Designing a minibinder against a Halomarina DUF7344 protein

A lone phenylalanine stands out at this site, the only aromatic among a run of leucines, alanines and other small or greasy residues, with charged side chains scattered around them. The target is a DUF7344 domain-containing protein from Halomarina, possibly just one domain of it, and the binder is a helical minibinder of 63 residues. All structures and binding effects here are computed predictions, not measurements.

Target sequence: MGTDEVLATNSREATIDETLRVLADHERRYVCYYLHREGSMDVDTLARWVAATKAGSHPSADDLTATGVALRHVHLPTLADTGIVEYDREEGVARLAEDAPFVRELLAVTGVELE

Starting binder: FEEEFLSLLREFSEAPDERAEKIKRKLLELLRRRFGGNPERFERAAKIATWALEAIRRRRRRR

Predicted starting complex, target first:
Amino acid sequence: MGTDEVLATNSREATIDETLRVLADHERRYVCYYLHREGSMDVDTLARWVAATKAGSHPSADDLTATGVALRHVHLPTLADTGIVEYDREEGVARLAEDAPFVRELLAVTGVELE
Amino acid sequence: FEEEFLSLLREFSEAPDERAEKIKRKLLELLRRRFGGNPERFERAAKIATWALEAIRRRRRRR
């Protein structure tokens, strides 16, 4: 069957279109930024950092809860499905995928606010 | 596409303000060429480009 060849073709072509779609959400951009900077992070810490960045200060408990839910149920699964992030749900750990050079370079040119 | 898109962003980050508008137009033209036949794909790409340009601009101004 041509499954491997089709998947590779789909993955490359889908990477650009899906990458732009996925990164249209600013919370997902913050997730990618922190994973790019730190390499690997537990999801609870990541949620705290994302919530704090959005708030510009200490996030409320409600903000932390909402961010954590969004990360686990929407953002990290979406990023993993598109090959941008590797997300281990059982361990609660995420990392930026090694094979995501476009995202890594995009983050380098744009994501220096926290520098 | 990826290389050209990133190259324009890097050029924008290094360019003086006078060239910034020209680079932005080049970026939008690239997006029209690649996604112009599909409004949803174009809008999505344009959102990312706009965000990236503003993030770069904010970084340059925070000094």

The binder's helix 1 lies along target I16, F102, E105, L106 and V109, while helix 3 runs from target D17 past L20 and A24 to T110. Every replacement is made in the binder, starting from the best design so far, called the baseline.

1. Is predicted binding lower or higher after A45Y? Result: Much lower. Binder A45, in helix 3, only grazes target L20, and with tyrosine there the binder cannot be placed with any confidence. The ring probably needs more room than this spot offers.

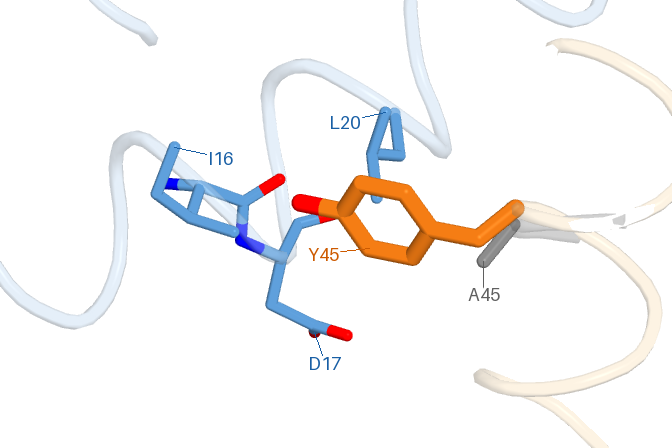
A45Y, laid onto the baseline pose near target I16, D17 and L20, with the old side chain gray, the new one orange and target residues blue. Only one of the repeated predictions is pictured each time, with dashes for its possible hydrogen bonds; the description keeps to bonds found in a majority of the models.

2. Does R44N improve modelled binding, or is it a liability? Result: It improves binding. Binder R44, in helix 3, lies against target R21, pairing positive with positive. Asparagine touches target L20 and A24 as well as R21, though binder K47 leaves A24. Relief of charge repulsion is a plausible cause. R44N enters the baseline.

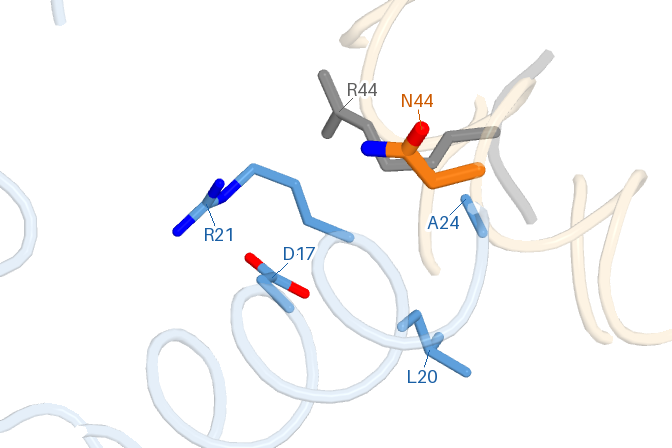
R44N with target D17, L20, R21 and A24.

3. Weaker or stronger in the prediction: the binder with F5S and R41I? Result: Weaker. In helix 1, binder F5 rests on target F102, which serine hardly reaches. In helix 3, isoleucine still touches target D17 but cannot keep the arginine's salt bridge. Either loss could be responsible.

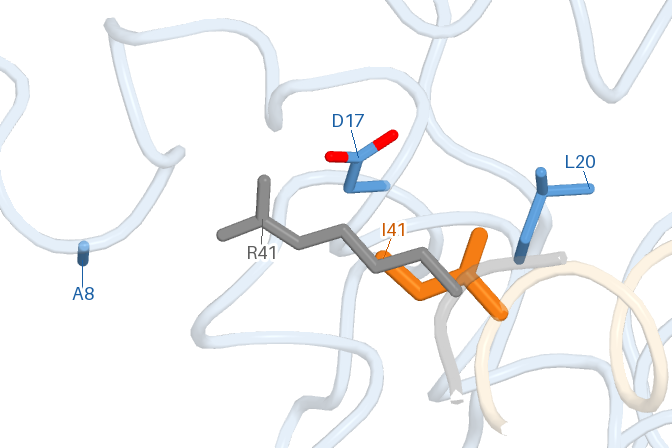
R41I with target A8, D17 and L20.

4. If we make A55P and I56T, do we lose predicted affinity? Result: Yes, it falls sharply. Late in helix 3, binder A55 meets target T110, and binder I56 covers V109 and T110. Neither new residue holds a contact, and binder L9 and R59 also let go of target V109. Proline may disrupt the helix, while threonine offers less hydrophobic surface.

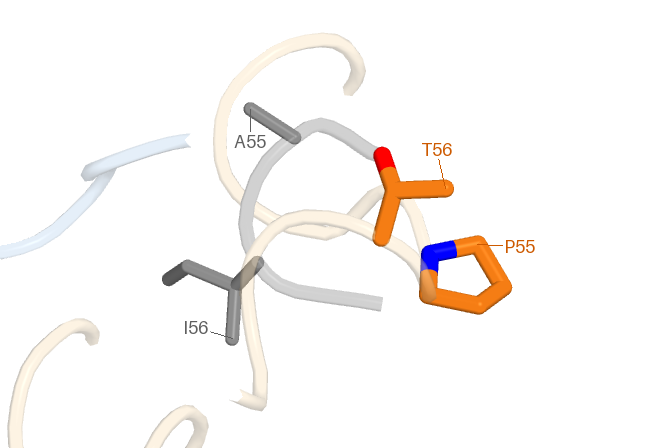
A55P and I56T, with the old binder laid onto the new pose and no target residue near enough to draw.

5. Can you tell me whether S13P with A55M improves or worsens computed binding? Result: It worsens it. Proline gives up binder S13's light touch on target V109 and may strain helix 1. Methionine keeps the alanine's contact with target T110 without finding another. Binder R59 also loses its hydrogen bond to the target's V109 backbone.

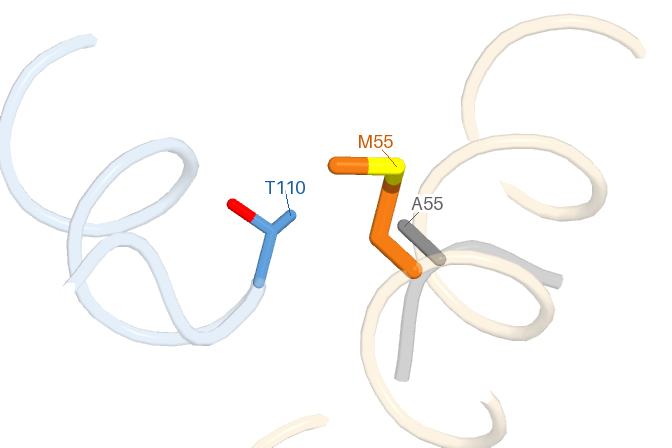
A55M with target T110.

6. Is predicted binding lower or higher after F5A and W51S? Result: Far lower. Binder F5 covers target F102, and binder W51, in helix 3, spans target R29, L106 and T110. With both rings gone, no reliable complex emerges. Small side chains presumably leave these surfaces uncovered, though we cannot separate the two effects.

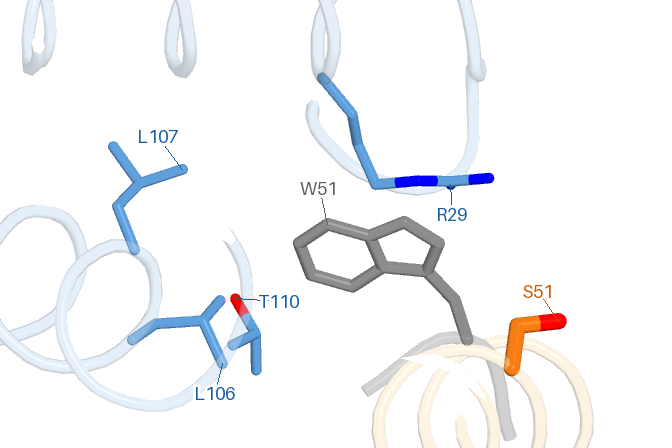
W51S, laid onto the baseline pose near target R29, L106, L107 and T110.

7. Is E2P expected to improve binding, or is it a liability? Result: Neither; it is about neutral. Proline touches target I16 and F102 just as glutamate does. Position 2 begins helix 1, where proline is usually tolerated because it interrupts no helical hydrogen bond. The baseline is unchanged.

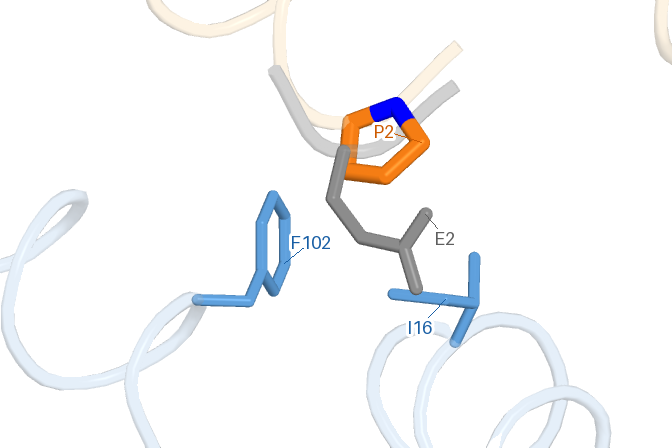
E2P with target I16 and F102.

8. Weaker or stronger in the model: the binder with E2P and I48V? Result: Stronger. Proline again meets target I16 and F102, and valine in helix 3 keeps the isoleucine's contacts with target L20 and L23. Binder E3 gains a salt bridge to target R12, and binder K47 returns to target A24. Since E2P alone is neutral, the gain points to I48V or the pairing; perhaps the smaller side chain seats better. Both join the baseline.

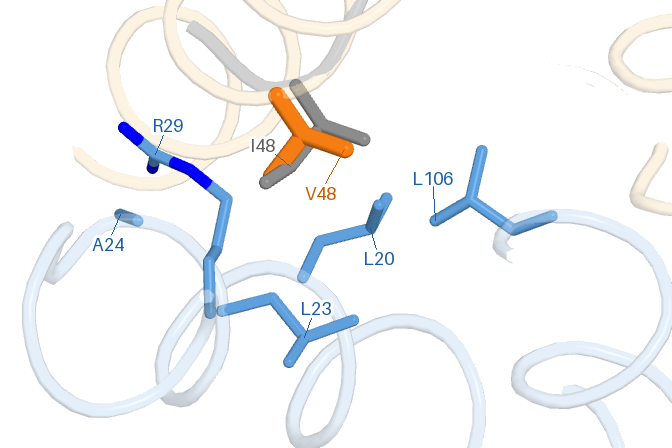
I48V with target L20, L23, A24, R29 and L106.

9. If we make A45V and A55K, is affinity predicted to drop? Result: Yes, it falls. Valine presses more fully on target L20, and lysine reaches target Y33 as well as T110. But binder W51 loses target L106, and the salt bridge to target R12 goes. Extra bulk may nudge helix 3 out of place.

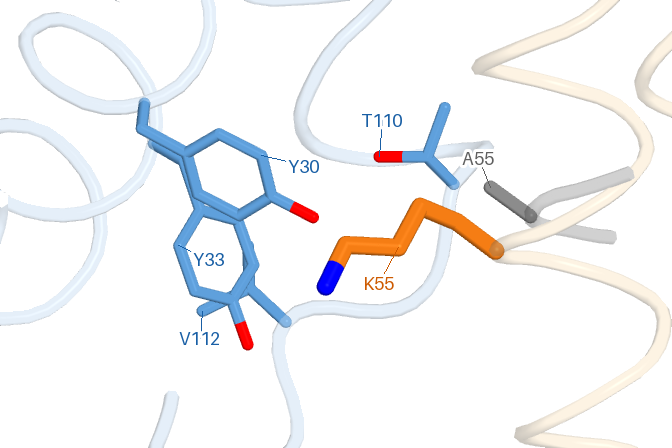
A55K with target Y30, Y33, T110 and V112.

10. Do L6F and W51D improve or worsen modelled binding? Result: They worsen it greatly. Binder L6 normally sits among target F102, E105 and L106. Now the pose changes: the phenylalanine lands on target L23, A24, R29 and L106, partly the tryptophan's old ground, and the aspartate ends up near the like charge of target E105. The original arrangement apparently cannot survive this pair.

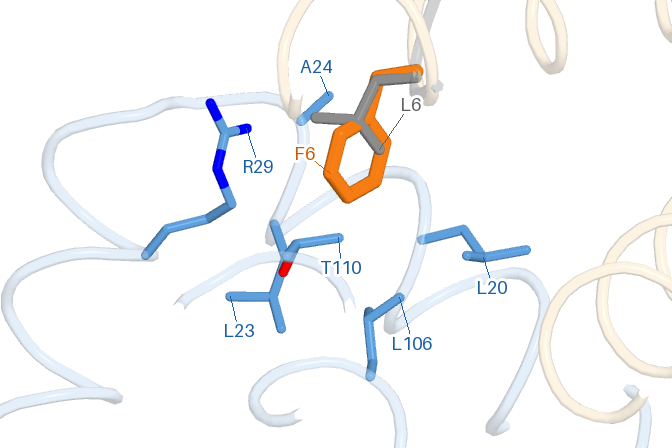
L6F, with the old binder laid onto the new pose, near target L20, L23, A24, R29, L106 and T110.

11. Is computed binding lower or higher after F1Y and P2E? Result: Much lower. Tyrosine at the binder's tip still touches target I16, and glutamate still meets I16 and F102, though the salt bridge to target R12 is lost. The contacts do not explain so large a drop. The earlier neutral exchange at position 2 casts suspicion on tyrosine's hydroxyl, without proving it.

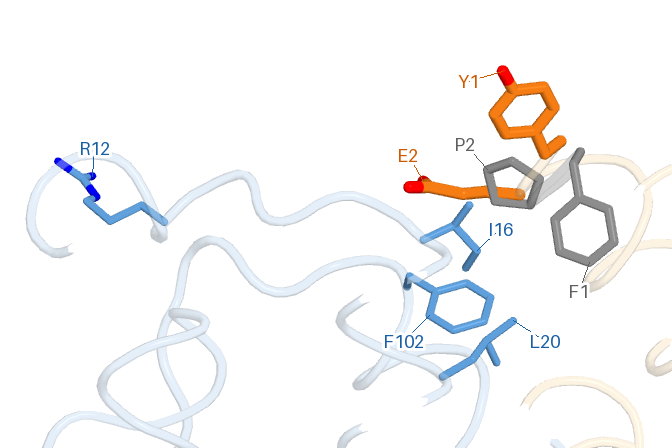
F1Y and P2E with target R12, I16, L20 and F102.

12. Does S7D improve predicted binding, or is it a liability? Result: Neither; it is essentially neutral, and the baseline stands. Neither side chain at this helix 1 position keeps in touch with the target. Binder E3's salt bridge to target R12 disappears here too, which suggests that it contributes little.

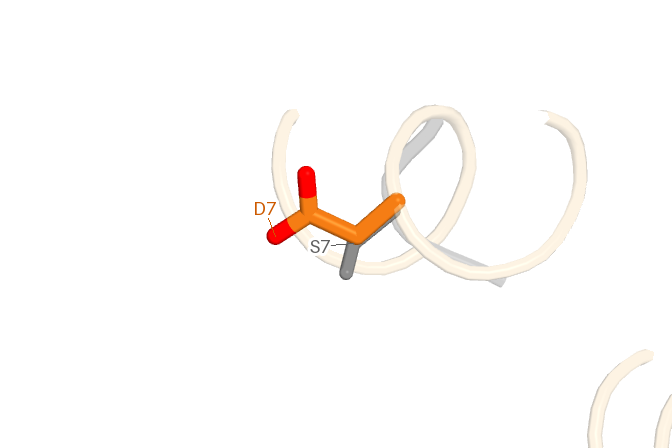
S7D, with no target residue close enough to show.

13. Weaker or stronger, as modelled: the binder with P2W and A55N? Result: Weaker. Tryptophan reaches the same target I16 and F102 as proline, despite its size. Asparagine only brushes target T110 and V112, where alanine sits firmly against T110. That looser fit may contribute.

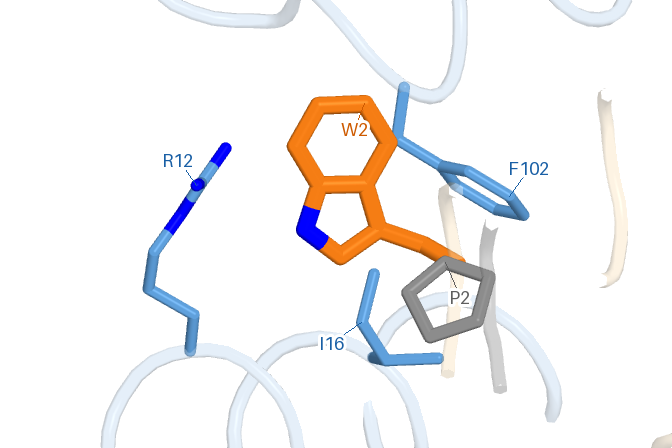
P2W with target R12, I16 and F102.

14. If we make F1L and L6H, do we lose predicted affinity? Result: Yes, a great deal. Leucine at position 1 drops the contact with target I16. Histidine keeps binder L6's partners, target F102, E105 and L106, and adds a hydrogen bond to the F102 backbone. That bond may not repay the cost of burying a polar ring and uncovering I16.

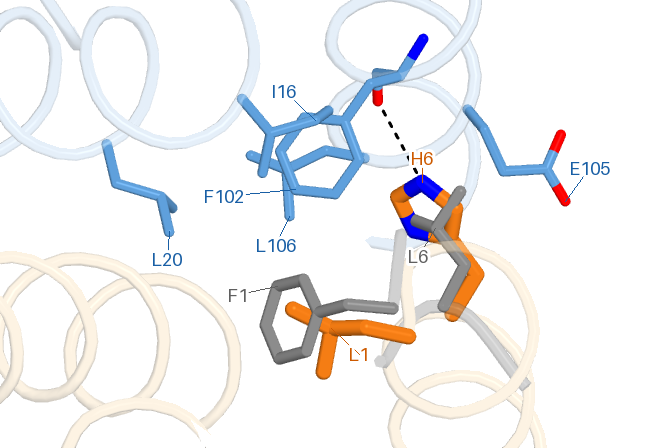
F1L and L6H with target I16, L20, F102, E105 and L106.

15. Can you tell me whether L9M with I56N improves or worsens predicted binding? Result: It worsens it. In helix 1, methionine adds target L106 to the leucine's contact with V109, while binder L6 loses L106. Asparagine trades hydrophobic cover of target V109 and T110 for a hydrogen bond to the V109 backbone, possibly a poor exchange. Binder V48 and W51 gain contacts, but these do not compensate.

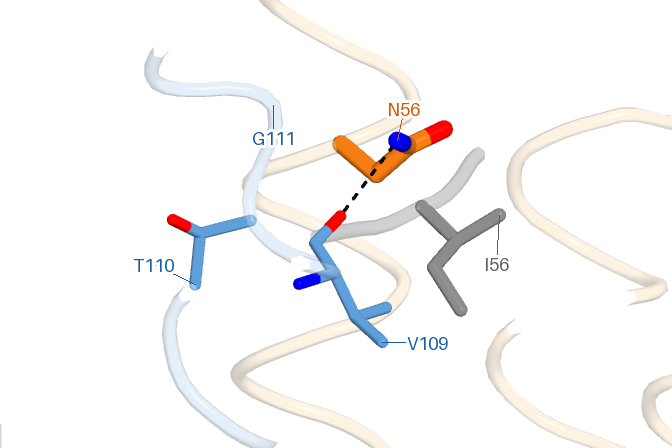
I56N with target V109, T110 and G111.

16. Is modelled binding lower or higher after L9W? Result: Far lower. Tryptophan reaches target L106 as well as V109, but binder L6 and W51 both lose L106, and binder P2 loses target F102. The large ring seems to wedge its neighbours away.

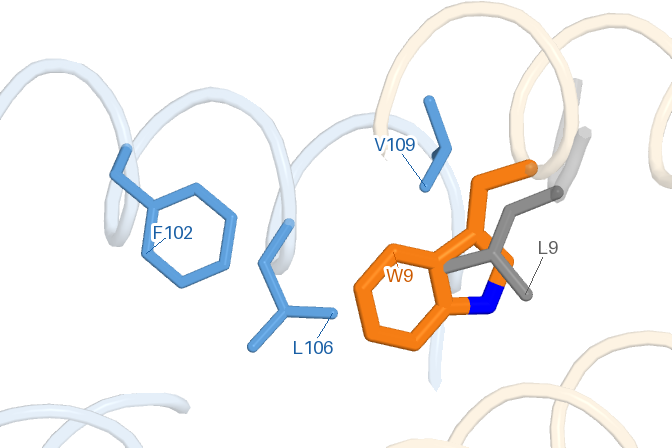
L9W with target F102, L106 and V109.

17. Do S13R and A20L improve computed binding, or are they a liability? Result: They improve it. Arginine skims target A108 and V109, where serine skims only V109. Binder position 20, in helix 2, stays off the target with either side chain. The contacts offer little explanation, although a steadier binder fold is one possibility. Both replacements enter the baseline.

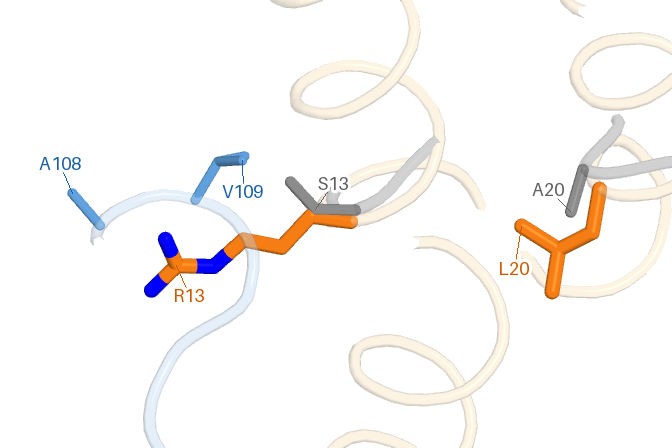
S13R and A20L with target A108 and V109.

18. Weaker or stronger in the prediction: the binder with I56R? Result: Weaker. By now binder I56 touches target V109 and T110 only lightly, and arginine loses even that. A hydrophobic side chain seems to suit this spot, in keeping with the threonine and asparagine trials.

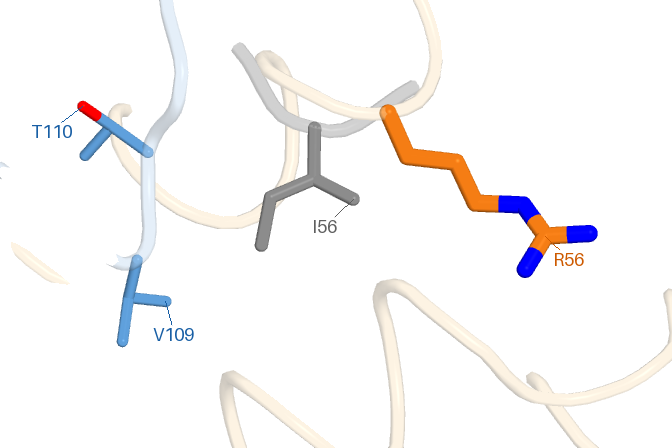
I56R with target V109 and T110.

19. If we make F5L and A45N, is affinity expected to fall? Result: Yes, steeply. Leucine still meets target F102, and asparagine presses on target L20. Yet binder F1 leaves target I16, binder F35 leaves target L20, and binder R34 loses its salt bridge to target D17. Crowding at position 45 would fit the earlier trials, but the lost ring may matter too.

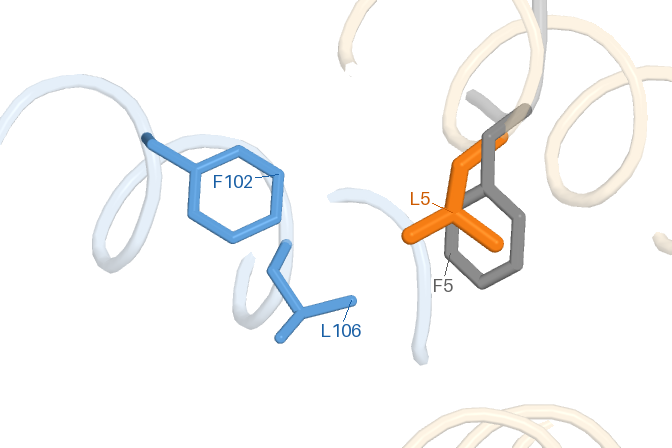
F5L with target F102 and L106.

The best design overall comes from trial 17 and carries E2P, S13R, A20L, R44N and I48V. It is predicted to bind far better than the starting design, with a confidently modelled interface.

Final binder: FPEEFLSLLREFREAPDERLEKIKRKLLELLRRRFGGNPERFENAAKVATWALEAIRRRRRRR

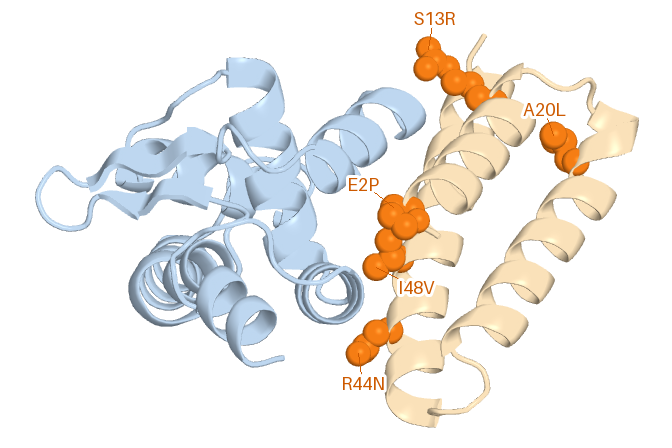
The final complex, with the target pale blue, the binder pale orange and side chains that differ from the start as orange spheres.

What does this target want? The predictions favor closely fitted hydrophobic cover. In the binder, that means F1 on target I16, F5 on F102, L6 on F102 and L106, L9 on V109, F35 and V48 around L20, and W51 across R29, L106 and T110. Around this core, the favored design sets binder R10 against target E105, binder R34 and R41 against target D17, and a neutral N44 beside target R21.

They also favor keeping alanine at binder positions 45 and 55 and isoleucine at 56. Avoid large rings at 9 and 45, polar replacements at 6, 51 and 56, and proline inside a helix, although it is tolerated at the start of helix 1. Many of these preferences rest on paired replacements and remain tentative. Throughout, a new contact is no guarantee of better predicted binding, especially when it displaces its neighbours.